Interviewer: The target is the bacterial UPF0102 protein A2V86_12675: MALRFLKKRGYHLIEKNYVCKLGEMDIIAREKDTLAFIEVKTRTSTFFGPPQLAVTSSKQRQLSKVALYYLKEKRLEDVKARFDVVAILLGQEGEEVELIRDAFDLNWP

The starting nanobody, numbered sequentially along its chain, is: QVQLVESGGGLVQAGDSLTLSCAASGRDFSTYAMGWFRQHPGKEREFVASIGSSGRLPYYADSVKGRFTISRDDVKNMVYLQMNSLKPEDTAVYYCAATSSPDPSRKASYYDYWGQGTQVTVSS

Modelled complex:
């Protein structure tokens, strides 16, 4: 679902479920000249309100470590990079998918 | 020609609430992602909030989460920013922005259309 949605938005998949010693990255894709590190969040929707889409500071640091490791491993020094979030809302009437580009900054030395 | 016009700014005291409005004209923005940015004196514009064309799952800067609410009314072609529990650090010029993509971004460079801004001043 997330991959089909991203493809329709002009993303080109590079890696799915990337794993390294520092953690995991759900999707790595390219949109135009930018490498997007993508966290996929799935929530069950209810009448009591939408789920939270924010990525915690701890998760941001973990994802930043994984992204930096990937960039070093692939020797990608001058590539524009960003973090995106895809939210999948599972409801009784089907799935809804939302995307936020640049959901948080790459914050690692 | 596309125009975004902000309104609702003003001088308030810390703890007060304000609602900013953004009137969009010149075309139907129902398929556009919309955002609010703000600019403190001498600083670059910073992200405040965004909402995709669906109106679901708005996204907020950490500094405003829980206090601000973005919403849209595609019948009236309006975007709103409800600002509660205002603090002196919220003092800035607030800008409404739009992009033809249905998906928003935190980056100002992603947005193609901008309003002129509305001043919000929060006294301590």
């Amino acid at each position: 679902m997330a991959l089909r949605f991203l493809k329709k938005r002009g993303y080109h998949l590079i890696e799915k479920n990337y794993v390294c010693k520092l953690g995991e990255m759900d999707i790595i894709a390219r949109e135009k000249d930018t490498l997007a590190f993508i966290e996929v969040k799935t929530r069950t929707s209810t009448f009591f309100g939408p789920p939270q889409l924010a990525v915690t500071s701890s998760k941001q640091r973990q994802l930043s470590k994984v992204a930096l490791y990937y960039l070093k491993e692939k020797r990608l020094e001058d590539v524009k990079a960003r973090f995106d979030v895809v939210a999948i809302l599972l409801g009784q009437e089907g799935e809804e998918v939302e995307l936020i580009r640049d959901a948080f900054d790459l914050n690692w030395p | 020609q596309v125009q975004l016009v902000e309104s609702g700014g003003g001088l308030v005291q810390a703890g007060d609430s304000l609602t900013l409005s953004c009137a969009a004209s010149g075309r139907d923005f129902s398929t556009y992602a919309m955002g609010w940015f703000r600019q403190h004196p001498g600083k670059e514009r910073e992200f405040v909030a965004s909402i995709g064309s669906s109106g679901r799952l708005p996204y907020y800067a950490d500094s405003v989460k829980g206090r601000f609410t973005i919403s849209r009314d595609d019948v009236k072609n309006m975007v709103y920013l409800q600002m509660n529990s205002l603090k002196p650090e919220d003092t800035a010029v607030y800008y409404c922005a739009a992009t033809s993509s249905p998906d928003p971004s935190r980056k100002a460079s992603y947005y193609d259309y901008w309003g002129q801004g509305t001043q919000v001043t929060v006294s301590s």

Designer: Every structure and effect here comes from a prediction model, with no binding measured.

Interviewer: Take binder Ser50 to Asn, Ser54 to Tyr, Ser105 to Phe and Tyr110 to Phe. Is predicted binding increased, decreased or unchanged?

Designer: Decreased, and the mutant has no reliable pose. In the starting design, our reference, Ser50 only grazes the target, but Ser54, Ser105 and Tyr110 hydrogen-bond to target Glu98, Asp102 and Arg101 respectively. Phenylalanine cannot make such side-chain bonds, which may contribute.

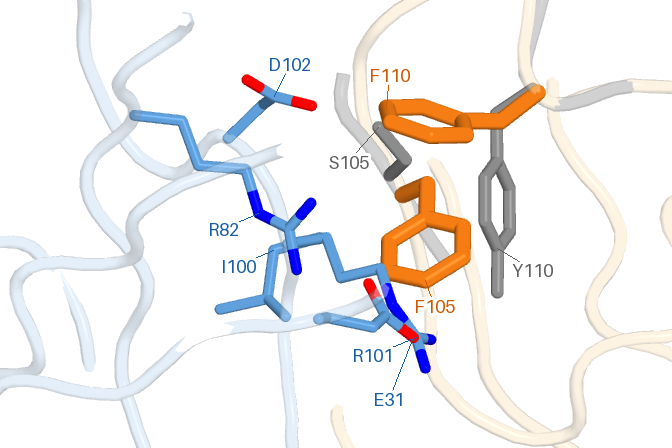
Binder Tyr110 to Phe and Ser105 to Phe overlaid on the reference pose, with old side chains gray, new ones orange, and target residues including Arg101 and Asp102 blue. The close-ups each come from a single predicted structure, whose polar contacts are dashed; the text follows the consensus of the predictions, so the two can differ.

Interviewer: In the model, do Ser50 to Tyr and Asp103 to Asn tighten or loosen the complex?

Designer: They loosen it, leaving the placement uncertain. Asp103, in the binder's CDR3 loop, forms salt bridges with target Arg9 and Arg101. Asparagine keeps the shape without the charge, though the bulky tyrosine could also be responsible.

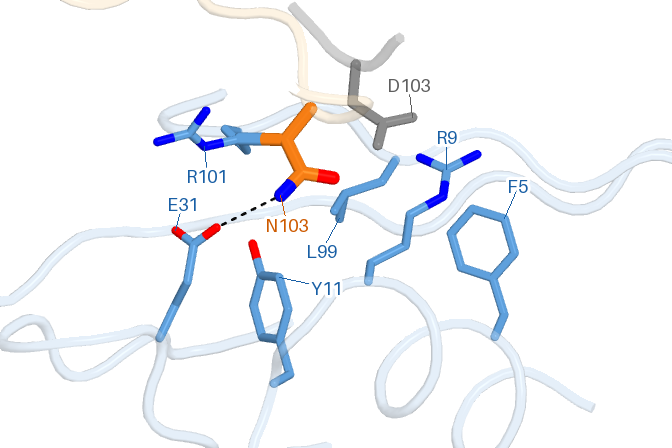
Binder Asp103 to Asn beside target Arg9, Leu99 and Arg101.

Interviewer: Characterise the effect of Ser54 to Arg with Ser105 to Asp.

Designer: Unfavourable: predicted binding suffers, and no clear pose emerges. Both serines hydrogen-bond to acidic target residues. Arginine might seem to suit target Glu98 but is much longer, while aspartate could be repelled by target Asp102.

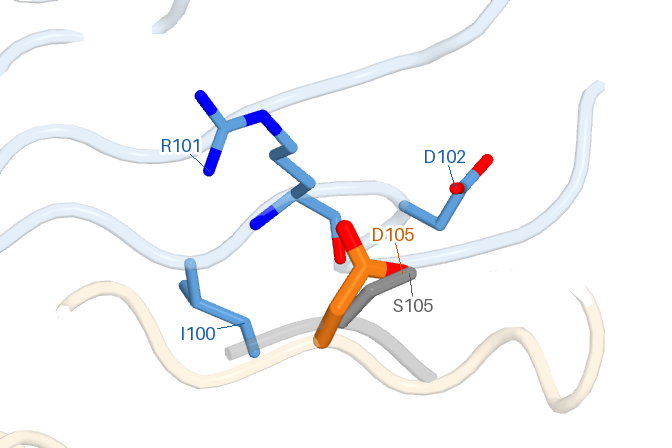
Binder Ser105 to Asp overlaid on the reference pose, near target Arg101 and Asp102.

Interviewer: How do you classify Pro104 to Leu, Ser105 to Thr, Arg106 to Asn and Lys107 to Arg?

Designer: Predicted binding decreases, with no dependable docking. This CDR3 stretch follows the target from Ile100 to Asp105, and Pro104 and Arg106 make backbone hydrogen bonds with target Arg101. Asparagine also gives up Arg106's salt bridge to target Asp105, but no single cause is isolated.

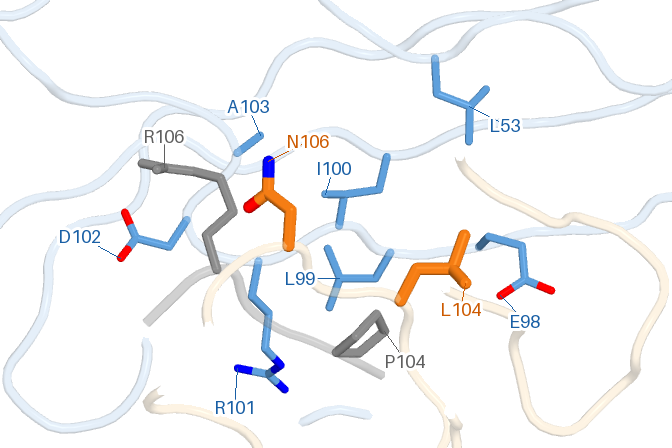
Binder Arg106 to Asn and Pro104 to Leu along target Ile100 to Ala103.

Interviewer: Do Pro104 to Met and Arg106 to His tighten or loosen it?

Designer: They tighten the modelled complex greatly, and this mutant becomes the reference. Met104 keeps proline's contacts with target Ile100 and Arg101, reaches Glu98 and adds a backbone hydrogen bond with Leu99, plausibly using the amide hydrogen that proline lacks. His106 lies against target Asp102, Ala103 and Phe104, and hydrogen-bonds to Asp105 in place of the salt bridge.

In the binder's CDR2 loop, Leu57 gains contact with target Pro51 and Ala87, and Pro58 bonds to the target Leu53 backbone, although Ser105 loses its bond to target Asp102. The substitutions share the credit.

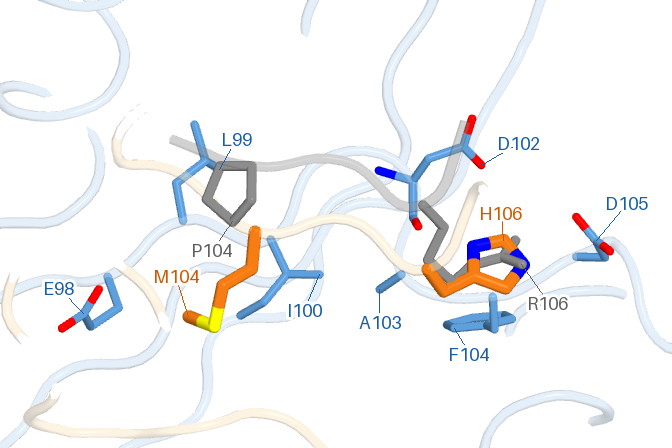
Binder Arg106 to His and Pro104 to Met near target Leu99, Ile100, Asp102 and Asp105.

Interviewer: What is the effect of Arg56 to Tyr, Leu57 to Arg, Tyr59 to Ala and Lys107 to Ile?

Designer: Very unfavourable in the prediction, which finds no convincing pose. Arg56 and Lys107 form salt bridges with target Glu96 and Asp105, while Leu57 and Tyr59 cover a largely nonpolar patch around target Leu53. Removing those charges, charging position 57 and stripping away the ring could each hurt.

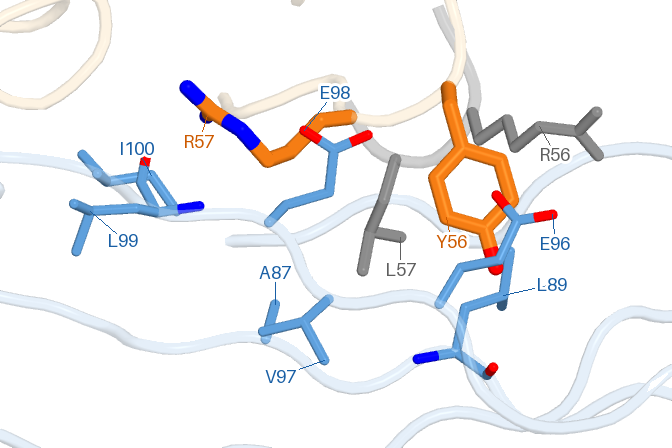
Binder Leu57 to Arg and Arg56 to Tyr overlaid on the reference pose, near target Ala87, Glu96 and Glu98.

Interviewer: With Arg56 to Lys and Pro58 to Ala, is binding increased, decreased or unchanged?

Designer: About unchanged in the model, so the reference stays. Lysine preserves the salt bridge to target Glu96. Ala58 keeps the backbone bond with target Leu53 and adds one with Pro51. In the binder's framework, Asp62 gains a hydrogen bond to target Ser57, but Gly66, Phe68 and Thr69 lose theirs to target Gln52. These shifts may cancel.

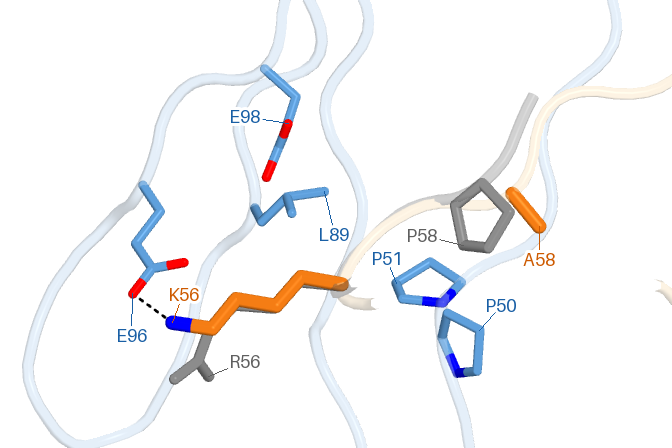
Binder Arg56 to Lys and Pro58 to Ala near target Pro51 and Glu96.

Interviewer: Is the complex tighter or looser with Tyr59 to His and Tyr110 to Asn?

Designer: Much looser in the model, with no settled arrangement. Tyr59 rests against target Leu53, Ala54, Ile100 and Ala103 and hydrogen-bonds to the Ala103 backbone, while Tyr110 leans on target Arg101. Smaller polar side chains probably cover these surfaces less well.

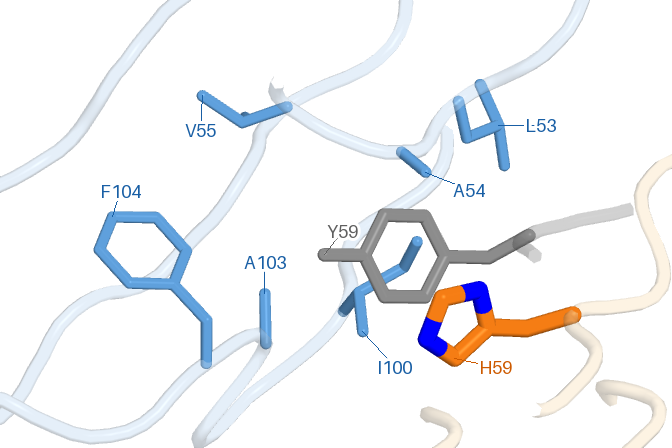
Binder Tyr59 to His among target Leu53, Ala54, Ile100 and Ala103.

Interviewer: Characterise Tyr59 to Lys with Tyr110 to Phe.

Designer: Strongly unfavourable for predicted binding, and the pose is unresolved. Phenylalanine retains a ring that could lie against target Arg101. Lysine puts a charge into Tyr59's nonpolar surroundings, making it the likelier cause, though neither is tested alone.

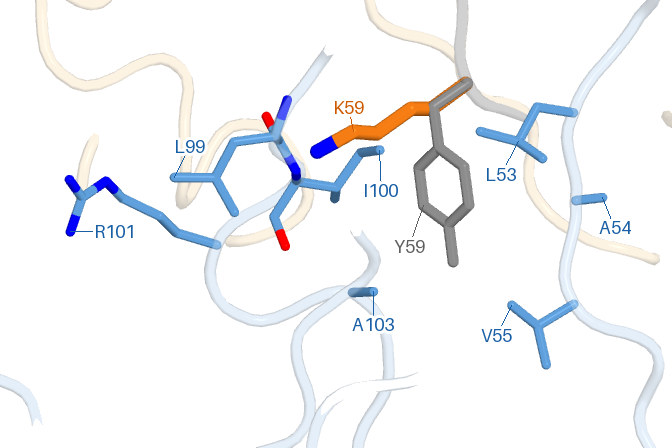
Binder Tyr59 to Lys overlaid on the reference pose, near target Leu53, Ile100 and Ala103.

Interviewer: Classify Arg56 to Phe, Pro58 to Ile, Ser105 to His and His106 to Ile.

Designer: Predicted binding decreases sharply, with no trustworthy placement. Phenylalanine cannot form a salt bridge with target Glu96, and isoleucine lacks His106's ability to hydrogen-bond to target Asp105. Larger residues at 58 and 105 might also disturb bonds to the target backbone.

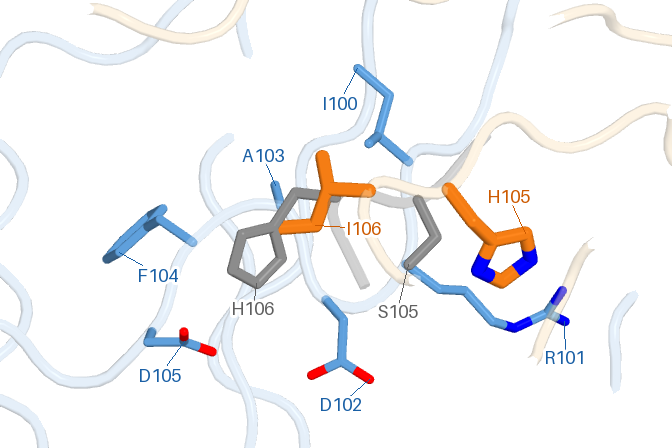
Binder His106 to Ile and Ser105 to His near target Arg101, Asp102 and Asp105.

Interviewer: Do Leu57 to Asp, Tyr59 to Leu, Asp103 to Arg and Tyr110 to Ile tighten or loosen it?

Designer: They loosen the computed complex severely, leaving no credible pose. Like charges may repel at both loops: Arg103 would face target Arg9 and Arg101, and Asp57 would sit by target Glu98. Both tyrosine rings are gone as well.

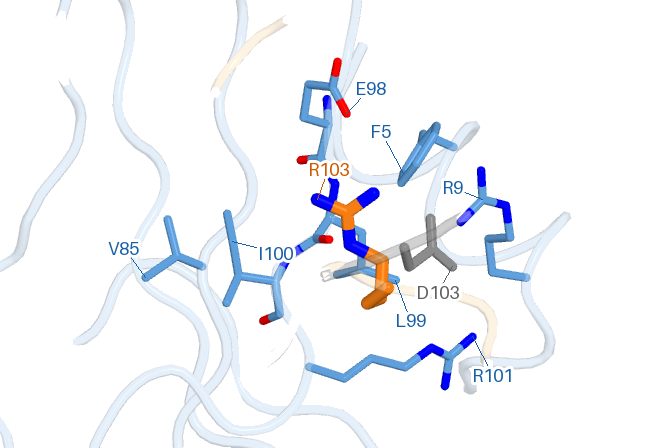
Binder Asp103 to Arg overlaid on the reference pose, near target Arg9 and Arg101.

Interviewer: How would you characterise Asp103 to Met, Met104 to Gln, His106 to Arg and Lys107 to His?

Designer: Predicted binding suffers heavily, and the docking is uncertain. Methionine cannot replace Asp103's salt bridges, glutamine brings polarity against target Ile100, and histidine is a weaker partner than Lys107 for target Asp105. Arg106 does fit the starting design, so its part is unclear.

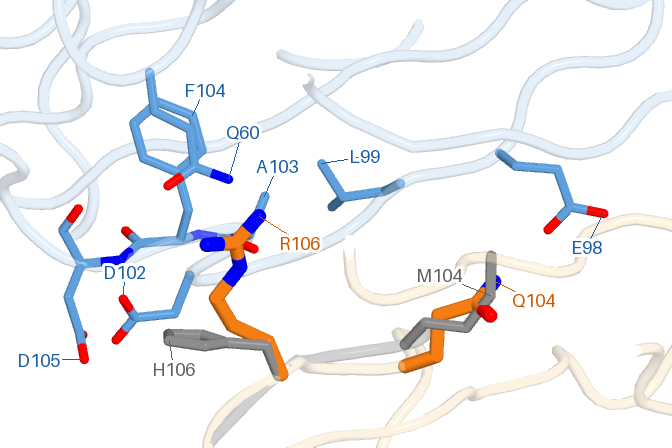
Binder His106 to Arg and Met104 to Gln overlaid on the reference pose, near target Glu98, Asp102 and Asp105.

Interviewer: Is binding increased, decreased or unchanged by Ser54 to Leu with Tyr59 to Asp?

Designer: Greatly decreased in the prediction, with no firm pose. Leucine lacks the hydroxyl that Ser54 offers target Glu98. Aspartate is short and charged, presumably a poor substitute for a ring against target Leu53 and Ile100.

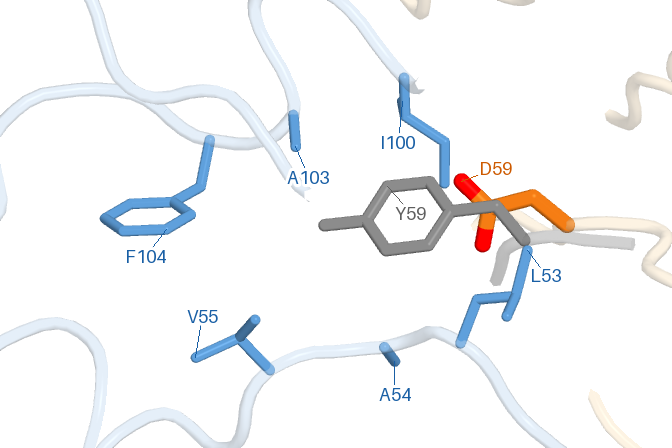
Binder Tyr59 to Asp near target Leu53, Ile100 and Ala103.

Interviewer: Do Met104 to Leu and Ser105 to Thr tighten or loosen the complex?

Designer: They loosen it considerably in the model, which cannot place the binder reliably. Met104 touches target Glu98 and Ile100, and Ser105 bonds to the target Arg101 backbone. Both substitutions are mild, and the contacts don't explain so large a drop. Branched leucine may fit less well than flexible methionine.

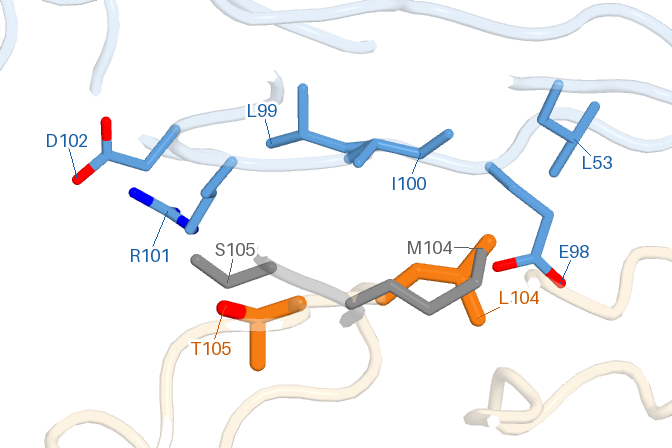
Binder Met104 to Leu and Ser105 to Thr along target Glu98 to Asp102.

Interviewer: Characterise Arg56 to Lys, Pro58 to Ala, Ser105 to Thr and Lys107 to Asn.

Designer: Favourable: predicted binding improves, giving a new reference. Lys56 keeps the salt bridge to target Glu96, and Ala58 bonds to the backbone of target Pro51 and Leu53. Thr105 reaches the backbone of target Asp102 as well as Arg101. Asn107 trades the salt bridge with target Asp105 for a hydrogen bond to Asp102, and binder His106 gains a bond to the target Asp105 backbone.

The first two substitutions were neutral as a pair, so the gain probably involves Thr105, Asn107 or both. Threonine's fit here also casts more suspicion on Leu104 in the previous mutant.

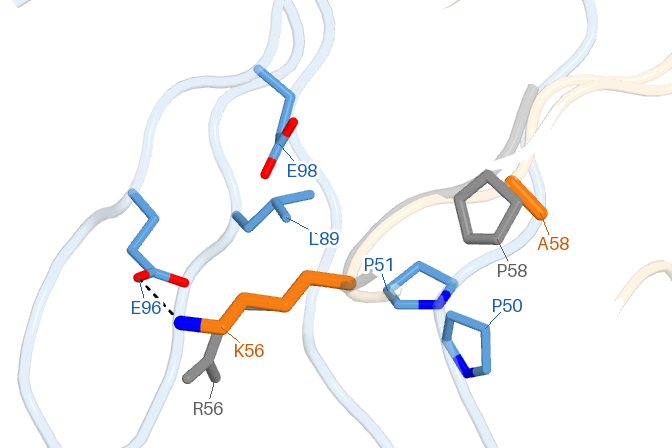
Binder Arg56 to Lys and Pro58 to Ala beside target Pro50, Pro51 and Glu96.

Interviewer: Classify Gly55 to Ser, Lys56 to Ile, Leu57 to Ser and Asp103 to Glu.

Designer: Predicted binding is much decreased, without a dependable pose. Gly55 merely brushes target Pro50, but isoleucine forfeits the salt bridge to target Glu96, and serine offers little to replace Leu57 against target Pro51, Leu53 and Leu89. Glutamate keeps Asp103's charge, and its extra length cannot be judged separately.

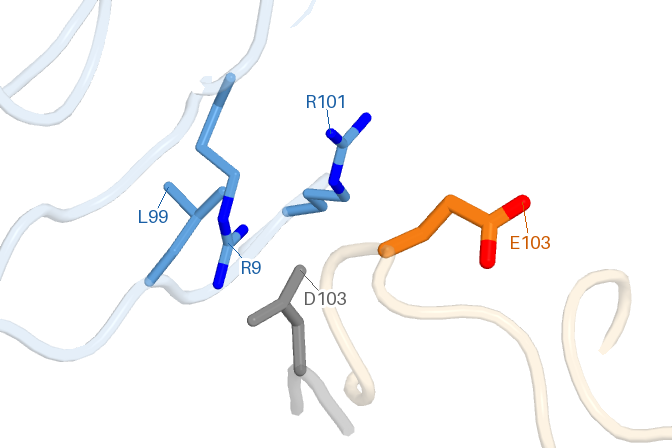
Binder Asp103 to Glu overlaid on the reference pose, near target Arg9, Leu99 and Arg101.

Interviewer: Do Ala58 to Lys and Tyr59 to Phe make it tighter or looser?

Designer: Far looser in the model, with the binder's position in doubt. Phenylalanine keeps the ring but loses the hydroxyl that presumably bonds to the target Ala103 backbone. Lysine may also crowd the spot where Ala58 meets target Pro51 and Leu53.

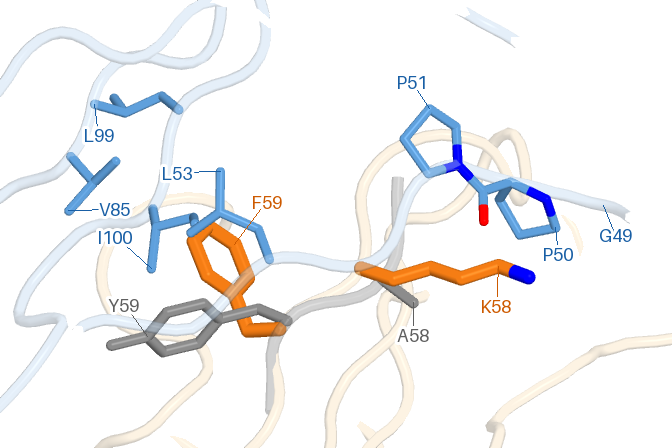
Binder Tyr59 to Phe and Ala58 to Lys overlaid on the reference pose, near target Pro51, Leu53 and Ile100.

Interviewer: What is the effect of Ser54 to Arg, Lys56 to Arg, His106 to Asn and Asn107 to Arg?

Designer: Very unfavourable for predicted binding. Arg54 finds no lasting partner where serine bonded to target Glu98. Arg56 only skims target Glu96, although it forms a salt bridge in earlier designs. Asn106 loses histidine's contacts with target Phe104 and Asp105, and binder Thr105 loses its bond to target Asp102. Arg107 gains a salt bridge to target Asp102, apparently too little to compensate.

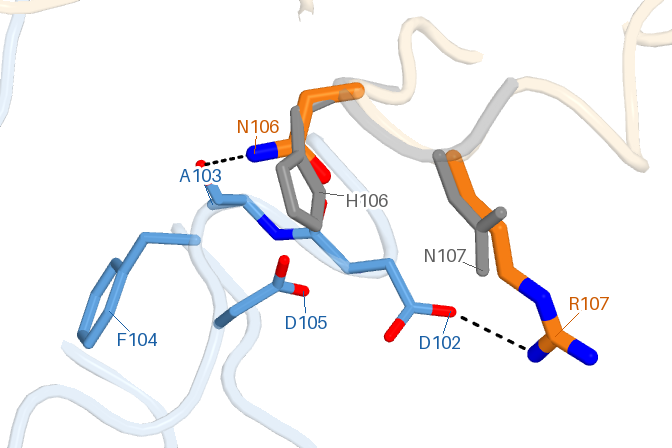
Binder His106 to Asn and Asn107 to Arg beside target Asp102 to Asp105.

Interviewer: With Ser53 to Ala and Thr99 to Gln, is binding increased, decreased or unchanged?

Designer: Increased in the prediction, so this becomes the reference. Neither position touches the target consistently, before or after, so contacts don't explain the gain. An effect on the shape of CDR2 or CDR3 is possible.

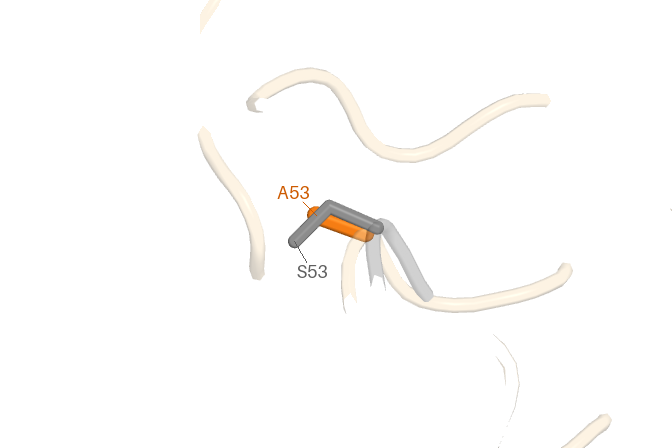
Binder Ser53 to Ala, with no target residue close enough to be drawn.

Interviewer: Which design is best overall?

Designer: That last mutant, predicted to bind far better than the start and with a confidently modelled interface. It carries Ala53, Lys56, Ala58, Gln99, Met104, Thr105, His106 and Asn107.

Its sequence is: QVQLVESGGGLVQAGDSLTLSCAASGRDFSTYAMGWFRQHPGKEREFVASIGASGKLAYYADSVKGRFTISRDDVKNMVYLQMNSLKPEDTAVYYCAAQSSPDMTHNASYYDYWGQGTQVTVSS

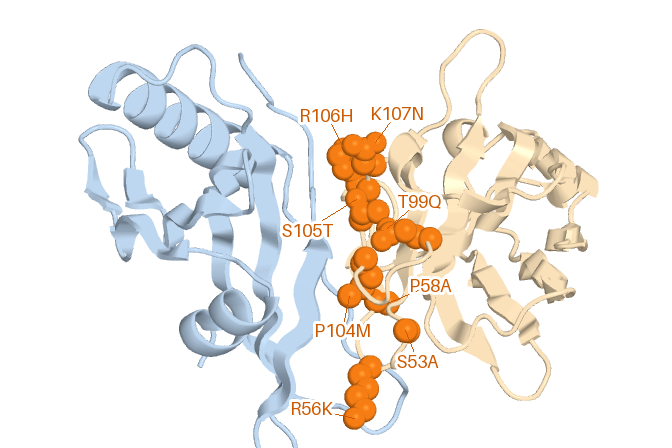
The final complex, with the target pale blue, the binder pale orange and side chains that differ from the start as orange spheres.

Interviewer: What does this target want from a binder?

Designer: The predictions favour a CDR3 that follows the target from Leu99 to Asp105, bonding extensively to its backbone. That means aspartate at binder 103 for target Arg9 and Arg101, flexible methionine at 104 against target Ile100, and a small hydroxyl side chain at 105. Histidine at 106 and asparagine at 107 supply hydrogen bonds around target Asp102 and Asp105, with Tyr110 alongside.

In CDR2, they favour serine at 54 for target Glu98, a positive charge at 56 for target Glu96, and a compact residue at 58. Leu57 and Tyr59 cover the nonpolar surface around target Leu53, while the binder's framework adds contacts with target Gln52 and Ser57.

The models argue against altering Asp103, enlarging Ser54, removing the charge at 56, making 57 polar or replacing Tyr59. Those warnings all come from combined substitutions, so each is an inference about predicted binding.